A minibinder against a nuclear pore complex subunit

The starting design is an 80-residue helical minibinder that lays its second and third helices against a protein annotated as a nuclear pore complex subunit, from unclassified Bacteroidota. All structures and changes in binding described here are predictions, with nothing measured.

Target, possibly one domain of the protein: MDVLNLKGTDDTPTIVLNAEEKVFNISGRSLPEDAASFYNPVLTWLDDFATTQSGVAMKFEVKLEYFNTASSKLLLDIFSKLESINSNNGNSVNLEWYYEDDDEDMMEAGEEYSELVELNFTLKQY

Starting design: SEERLSPEEREELLARLRRLAREVDELFEDEEASDEEKRRFFREHKYFLRKVLRHLVRTNPEARRLFIERFMFRKIYVMR

Backbone model:
């Protein structure tokens, strides 16, 4: 499976999706001008993972300092893909949602996502 | 605790959610409403919306749609 490795900018997150090394990470700031176009490679990668990989215990890390409303919609799409992976081919997904100590909004967002999808969310304060 | 709500309690929550959805629509359509007034709306209804999240959104498609589109995404828009 190919590696997806996107270098972050001030307005777009770093994304590393590597099935061989078991690295699954979105981090930084998410303010893309076109969130659908920006996140489409991630959605495609996850579709490919779902059809080609089995028996993987995936630890999916989300460490965002900020994200806009358009990104929030695409994050829900990503988590829905992870939900499908979690239920098939012996794969499992543990989603780790990071939030800063005093970032109550980010903590609440993680709480809300965890109730909207059938995934094991671990909320991690840093 | 993991206590279920009765069907009547769920219907009451859903009815209240529908009314609150109309209120938040009016608030966001009001050209005179400040961003702080919008943030206050979400603070004032935080516990109710959390109850909806815990008890309705997993099993009620209308509640899920309203929660996501009328409340969650709008809160993200006006916060930070």
């Amino acid at each position: 499976m190919d590696v997806l490795n996107l270098k972050g900018t001030d307005d777009t997150p770093t994304i590393v999706l590597n099935a061989e090394e078991k690295v699954f990470n979105i981090s930084g700031r998410s303010l893309p001008e076109d969130a659908a176009s920006f996140y489409n490679p991630v959605l495609t990668w996850l579709d490919d993972f779902a059809t080609t990989q089995s028996g993987v215990a995936m630890k999916f890390e989300v460490k965002l300092e900020y994200f806009n409303t358009a990104s929030s919609k695409l994050l829900l799409d990503i988590f829905s893909k992870l939900e499908s992976i979690n239920s098939n081919n012996g794969n499992s997904v543990n989603l780790e949602w990071y939030y800063e100590d005093d970032d109550e909004d980010m903590m609440e967002a993680g709480e809300e996502y965890s109730e909207l999808v059938e995934l094991n969310f671990t909320l991690k304060q840093y | 605790s993991e206590e279920r709500l009765s069907p009547e309690e769920r219907e009451e929550l859903l009815a209240r959610l529908r009314r609150l959805a109309r209120e938040v629509d009016e608030l966001f359509e009001d050209e005179e409403a400040s961003d702080e007034e919008k943030r206050r709306f979400f603070r004032e209804h935080k516990y109710f919306l959390r109850k909806v999240l815990r008890h309705l959104v997993r099993t009620n498609p209308e509640a899920r749609r309203l929660f996501i589109e009328r409340f969650m995404f709008r809160k993200i828009y006006v916060m930070r």

The site combines an acidic helix with a neighbouring nonpolar patch. Binder K46, R50, R58 and K75 form salt bridges along the row of target glutamates E108, E111, E112 and E115. Binder L53, I68 and M72 gather around target L116, while binder F73, I76 and Y77 follow the target stretch from F67 to K73. Every edit is to the binder, and the starting design is the first running best.

The first variant combines L to Y at position 53, F to M at position 67, F to P at position 73 and I to A at position 76, and is predicted to bind far more weakly. Binder M67 leaves target E112, P73 keeps only part of the old ring's packing, and A76 merely grazes the surface. Proline may also strain the third helix, though the effects cannot be separated.

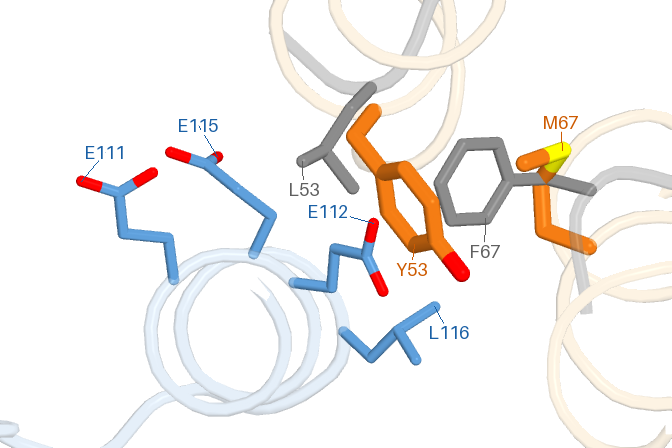
L to Y at position 53 and F to M at position 67, with old side chains gray, new ones orange and target E111, E112, E115 and L116 blue. Here and below, any dashes link polar atoms that lie close in one sampled model; the text counts only contacts that most of the models share.

Pairing R to K at position 58 with K to F at position 75 is expected to reduce affinity greatly. In the loop, binder K58 preserves the salt bridge to target E115. In the third helix, F75 gives up the bridges to target E108 and E112 and hardly reaches either. Removing a positive charge from between carboxylates seems the likelier cause.

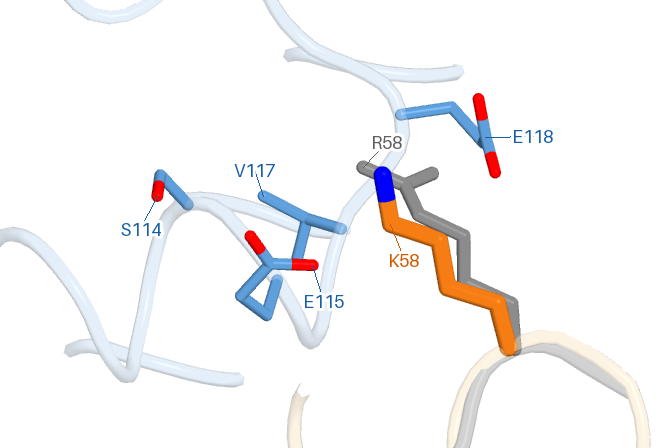
R to K at position 58, beside target S114, E115, V117 and E118.

The next variant carries K to R at position 46, R to K at position 58, F to Y at position 67 and Y to E at position 77, and it outperforms the start in silico. Binder Y67 still rests against target E112 and adds a hydrogen bond to it, a natural pairing of phenol and carboxylate. Binder R46 and K58 retain their salt bridges, and E77 retains the backbone hydrogen bond to target T69. No edit can be credited alone, and all four pass into the running best.

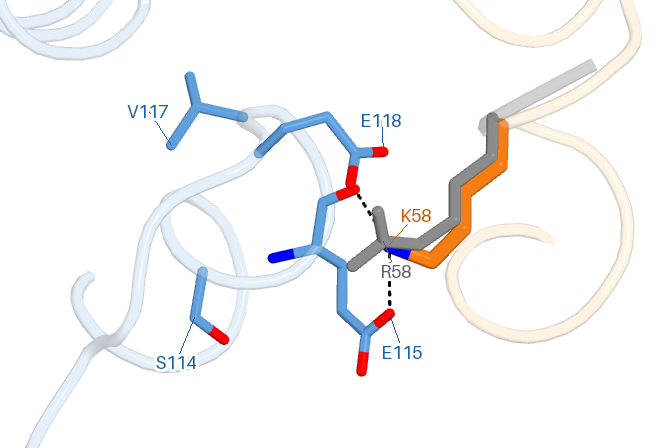
R to K at position 58, with target S114, E115, V117 and E118.

R to P at position 50, together with K to R at position 58, is predicted to impair binding severely. Binder P50 loses the salt bridge to target E111 and, lacking an amide hydrogen, may distort the second helix. Binder R58 pairs with target E118 instead of E115. Since the start also had arginine there, the proline is the stronger suspect.

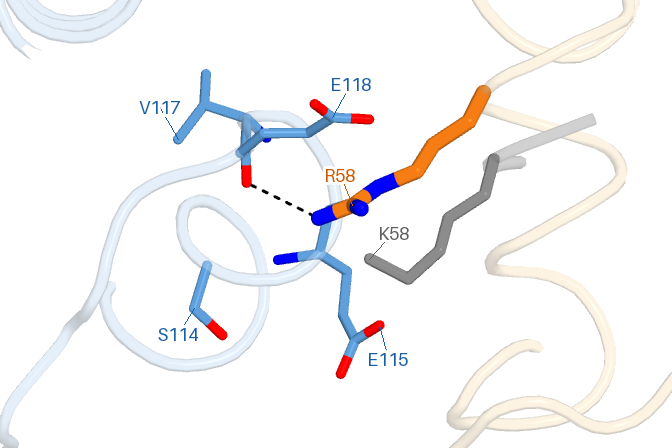
K to R at position 58, near target S114, E115, V117 and E118.

A to E at position 15 leaves predicted binding about the same. This position lies in the first helix, where neither side chain holds a contact with the target. The edit is not kept.

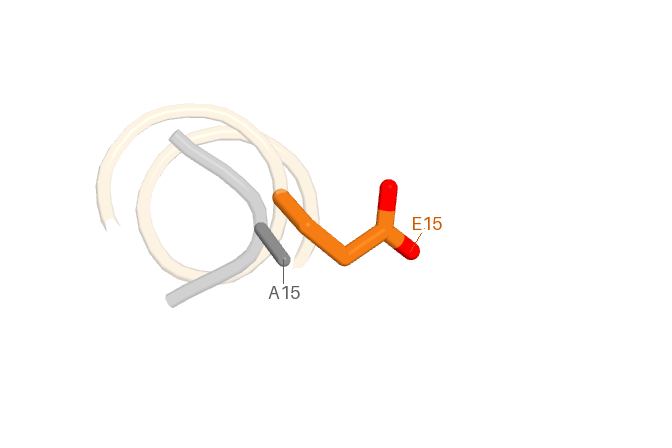
A to E at position 15, with no target residue near enough to draw.

I to V at position 76 also makes little difference in silico. The shorter branched side chain stays against target F67 and trades S72 for N68, suggesting that isoleucine's extra carbon is dispensable. The running best retains isoleucine.

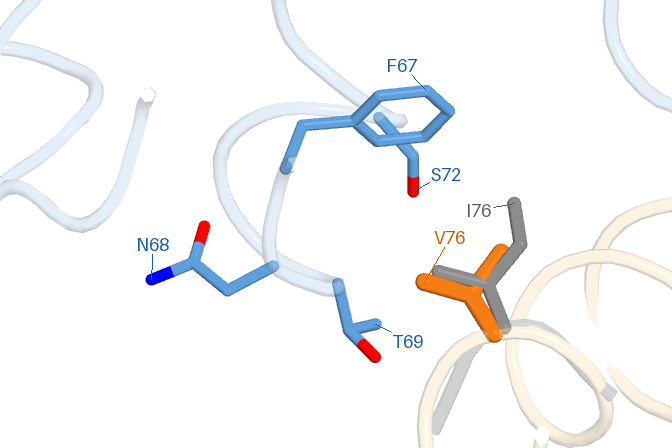
I to V at position 76, among target F67, N68, T69 and S72.

A variant with L to K at position 53, F to E at position 73, K to Y at position 75 and I to H at position 76 underperforms by a wide margin in silico. It cannot be placed reliably on the target, so its contacts are unknown. The edits put charges where binder L53 and F73 supplied nonpolar packing and remove the charge that paired with target E108 and E112, any of which could contribute.

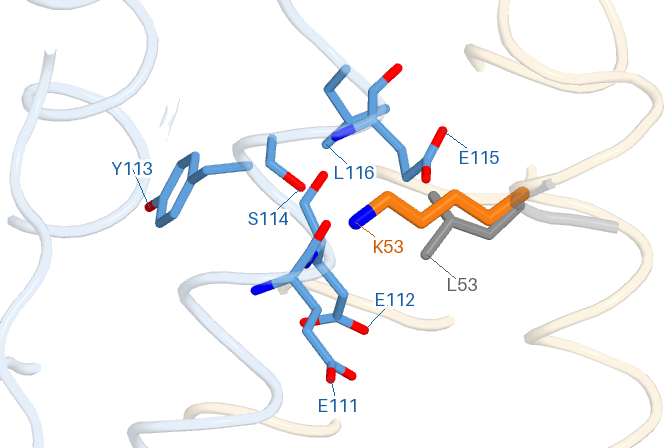
L to K at position 53, laid onto the earlier design's pose beside target E111 through L116.

F to I at position 71 with I to T at position 76 is predicted to improve binding, and both edits are carried forward. Binder position 71, in the third helix, has no lasting target contact before or after. Binder T76 stays against target F67 and exchanges S72 for N68 and T69, while M79 gains packing against target Y66. A small, branched, polar residue plausibly suits this partly polar spot, but an indirect effect of I71 cannot be excluded.

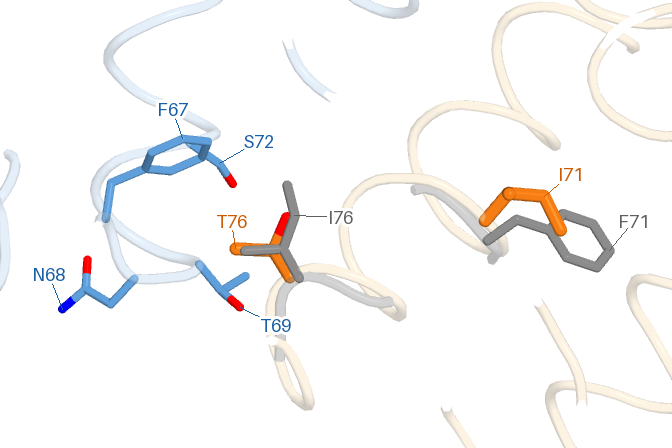
I to T at position 76 and F to I at position 71, with target F67, N68, T69 and S72.

With R to K at position 54 and Y to L at position 67, the design is predicted to bind more weakly. Binder R54 only brushed target E115, so K54 has little to lose. Binder L67 forfeits both the hydrogen bond and the packing with target E112 and scarcely reaches L116, which probably accounts for the decline.

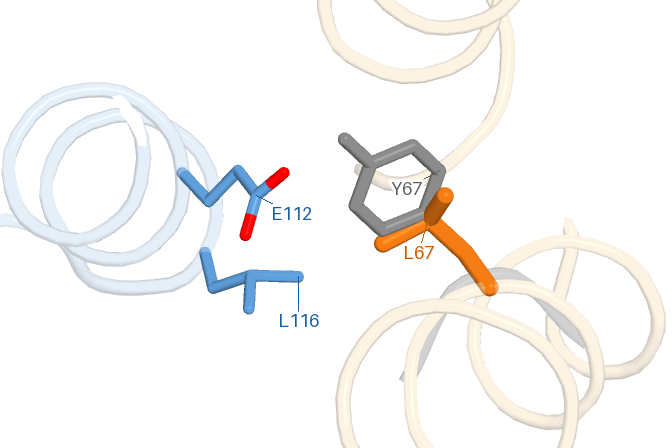
Y to L at position 67, beside target E112 and L116.

Combining L to I at position 53, T to L at position 76, E to Y at position 77 and M to F at position 79 is expected to reduce affinity sharply. No dependable bound arrangement emerges. Previously binder L53 lay against target E112, E115 and L116, and T76, E77 and M79 followed target Y66 through T69. Reshaped or bulkier side chains may fit these surfaces poorly, but there are no new contacts to confirm it.

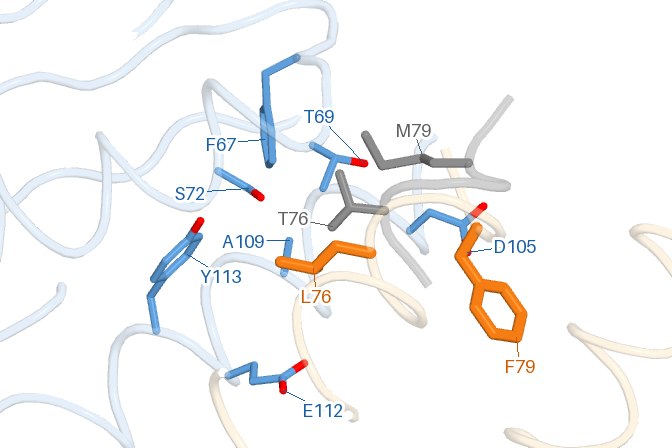
T to L at position 76 and M to F at position 79, with target residues including F67, T69, S72 and D105.

T to E at position 76, on its own, is predicted to impair binding greatly. The glutamate makes a hydrogen bond to target S72 but brings its negative charge close to target E112. Its binder neighbours suffer too: K75 loses its bridge to target E108, E77 its backbone bond to target T69, and M79 its packing against target Y66. Repulsion appears to unsettle this whole end of the binder.

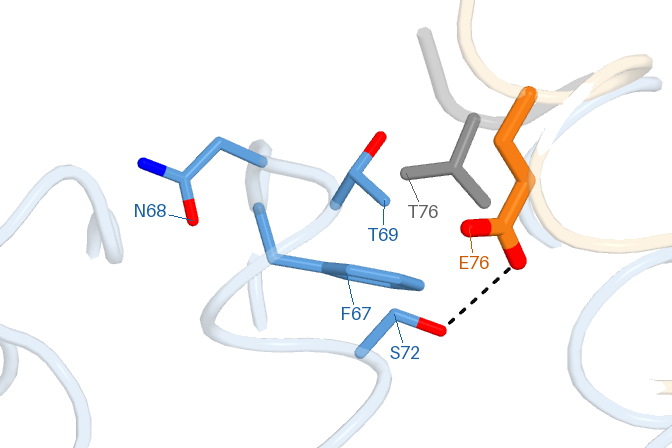
T to E at position 76, among target F67, N68, T69 and S72.

The variant with M to E at position 72 is predicted to bind much more weakly. Methionine reached from the third helix to target E112, Y113 and L116, whereas the glutamate variant has no trustworthy placement. A carboxylate here would probably have to shed water against nonpolar groups while sitting beside another acid.

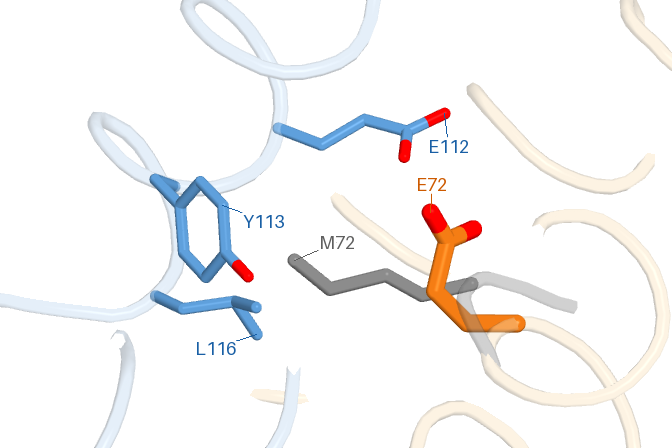
M to E at position 72, with target E112, Y113 and L116.

R to E at position 54 has no clear effect on expected affinity and is set aside. The arginine, on the second helix, only skimmed target E115, and the glutamate makes no persistent contact. Even a charge reversal seems tolerable at this fringe of the interface.

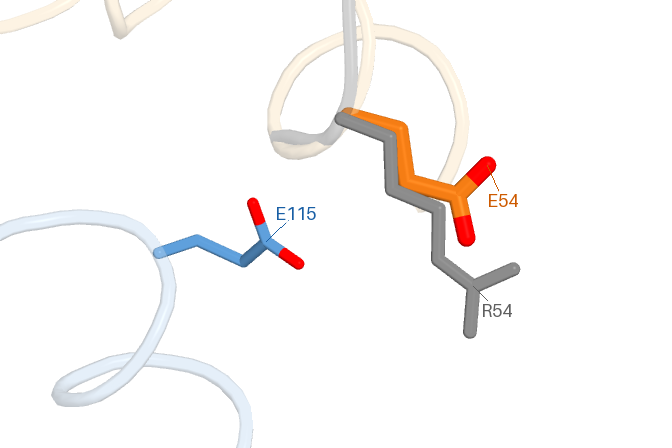
R to E at position 54, near target E115.

E to R at position 77 underperforms the running best in silico. The backbone hydrogen bond to target T69 survives, as it needs no particular side chain, but the packing against T69 disappears. That loss may explain the result, which cautions against adding positive charge indiscriminately against an acidic target.

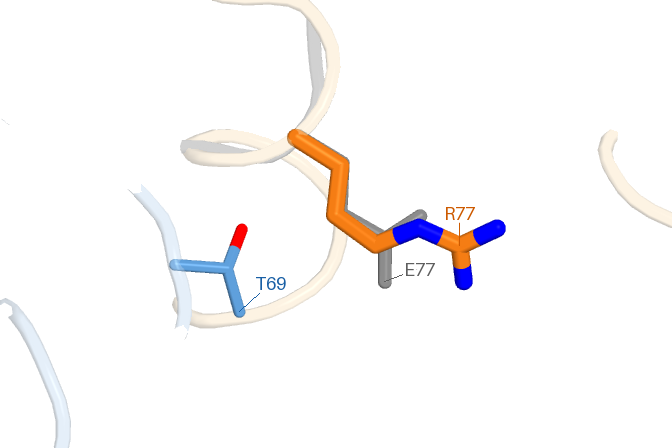
E to R at position 77, beside target T69.

M to F at position 72 is expected to enhance affinity and joins the running best. The ring keeps methionine's contacts with target E112, Y113 and L116 and extends to A109, so a broader, rigid nonpolar group appears to fill this patch better. Elsewhere, binder T76 gains a hydrogen bond to target T69 while leaving F67 and N68, binder R80 gains a backbone hydrogen bond to target D105, and binder V57 leaves target L116.

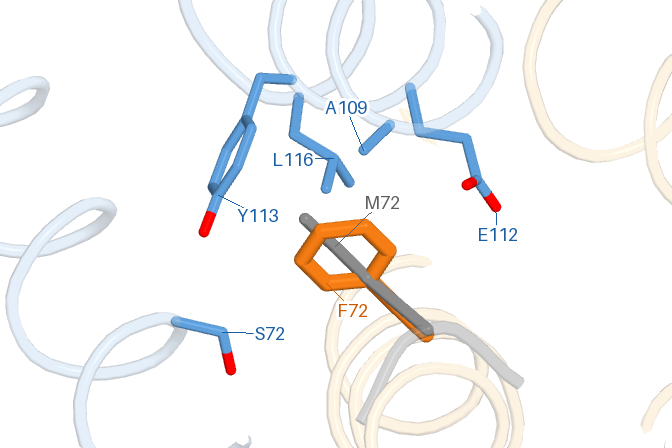
M to F at position 72, among target S72, A109, E112, Y113 and L116.

A variant joining S to T at position 6, I to T at position 68, F to Y at position 73 and T to R at position 76 is predicted to bind far more weakly. Binder position 6 stays out of contact. Binder T68 nearly loses target L76 and L116, which isoleucine covered. Binder Y73 adds packing against target S72 and R76 bonds to the backbone of target F67, but binder L53 leaves target L116, K58 loses its salt bridge and M79 its backbone bond. Thinner nonpolar packing and crowding by arginine are both plausible causes.

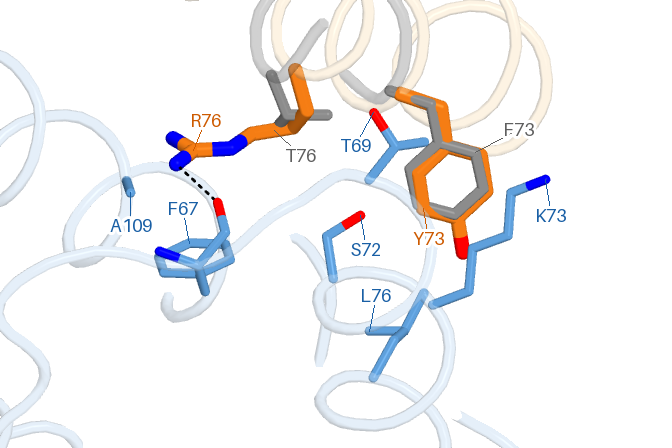
T to R at position 76 and F to Y at position 73, with target F67, T69, S72, K73, L76 and A109.

The best design overall carries R46, K58, Y67, I71, F72, T76 and E77. Its interface is modelled with confidence, and it is predicted to bind far more tightly than the start.

Final design: SEERLSPEEREELLARLRRLAREVDELFEDEEASDEEKRRFFREHRYFLRKVLRHLVKTNPEARRLYIERIFFRKTEVMR

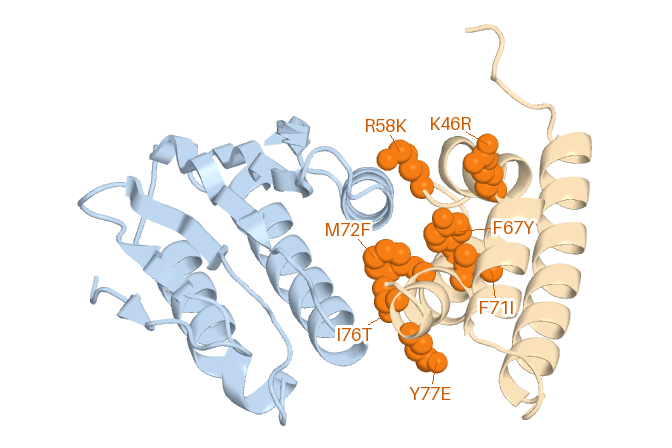
The final complex, with the target pale blue, the binder pale orange and side chains that differ from the start as orange spheres.

Against this target, the predictions favor a nonpolar centre bordered by well-placed positive charges. Binder L53, I68 and F72 cover the patch around target L116, with the clearest evidence at position 72, where phenylalanine is preferred to methionine and glutamate is strongly disfavored. Binder R50, K58 and K75 pair with the target's glutamates, Y67 offers target E112 a ring and a hydrogen bond, and F73 lies against target K73, although these positions were edited only in combination. Binder position 76 does well with a compact, branched side chain such as threonine, and position 77 with glutamate rather than arginine, while positions 15 and 54 tolerate an acid. The predictions argue against acids at positions 72 and 76, near target E112, and, less certainly, against prolines in the contacting helices, loss of the charge at position 75 and long or bulky residues at position 76.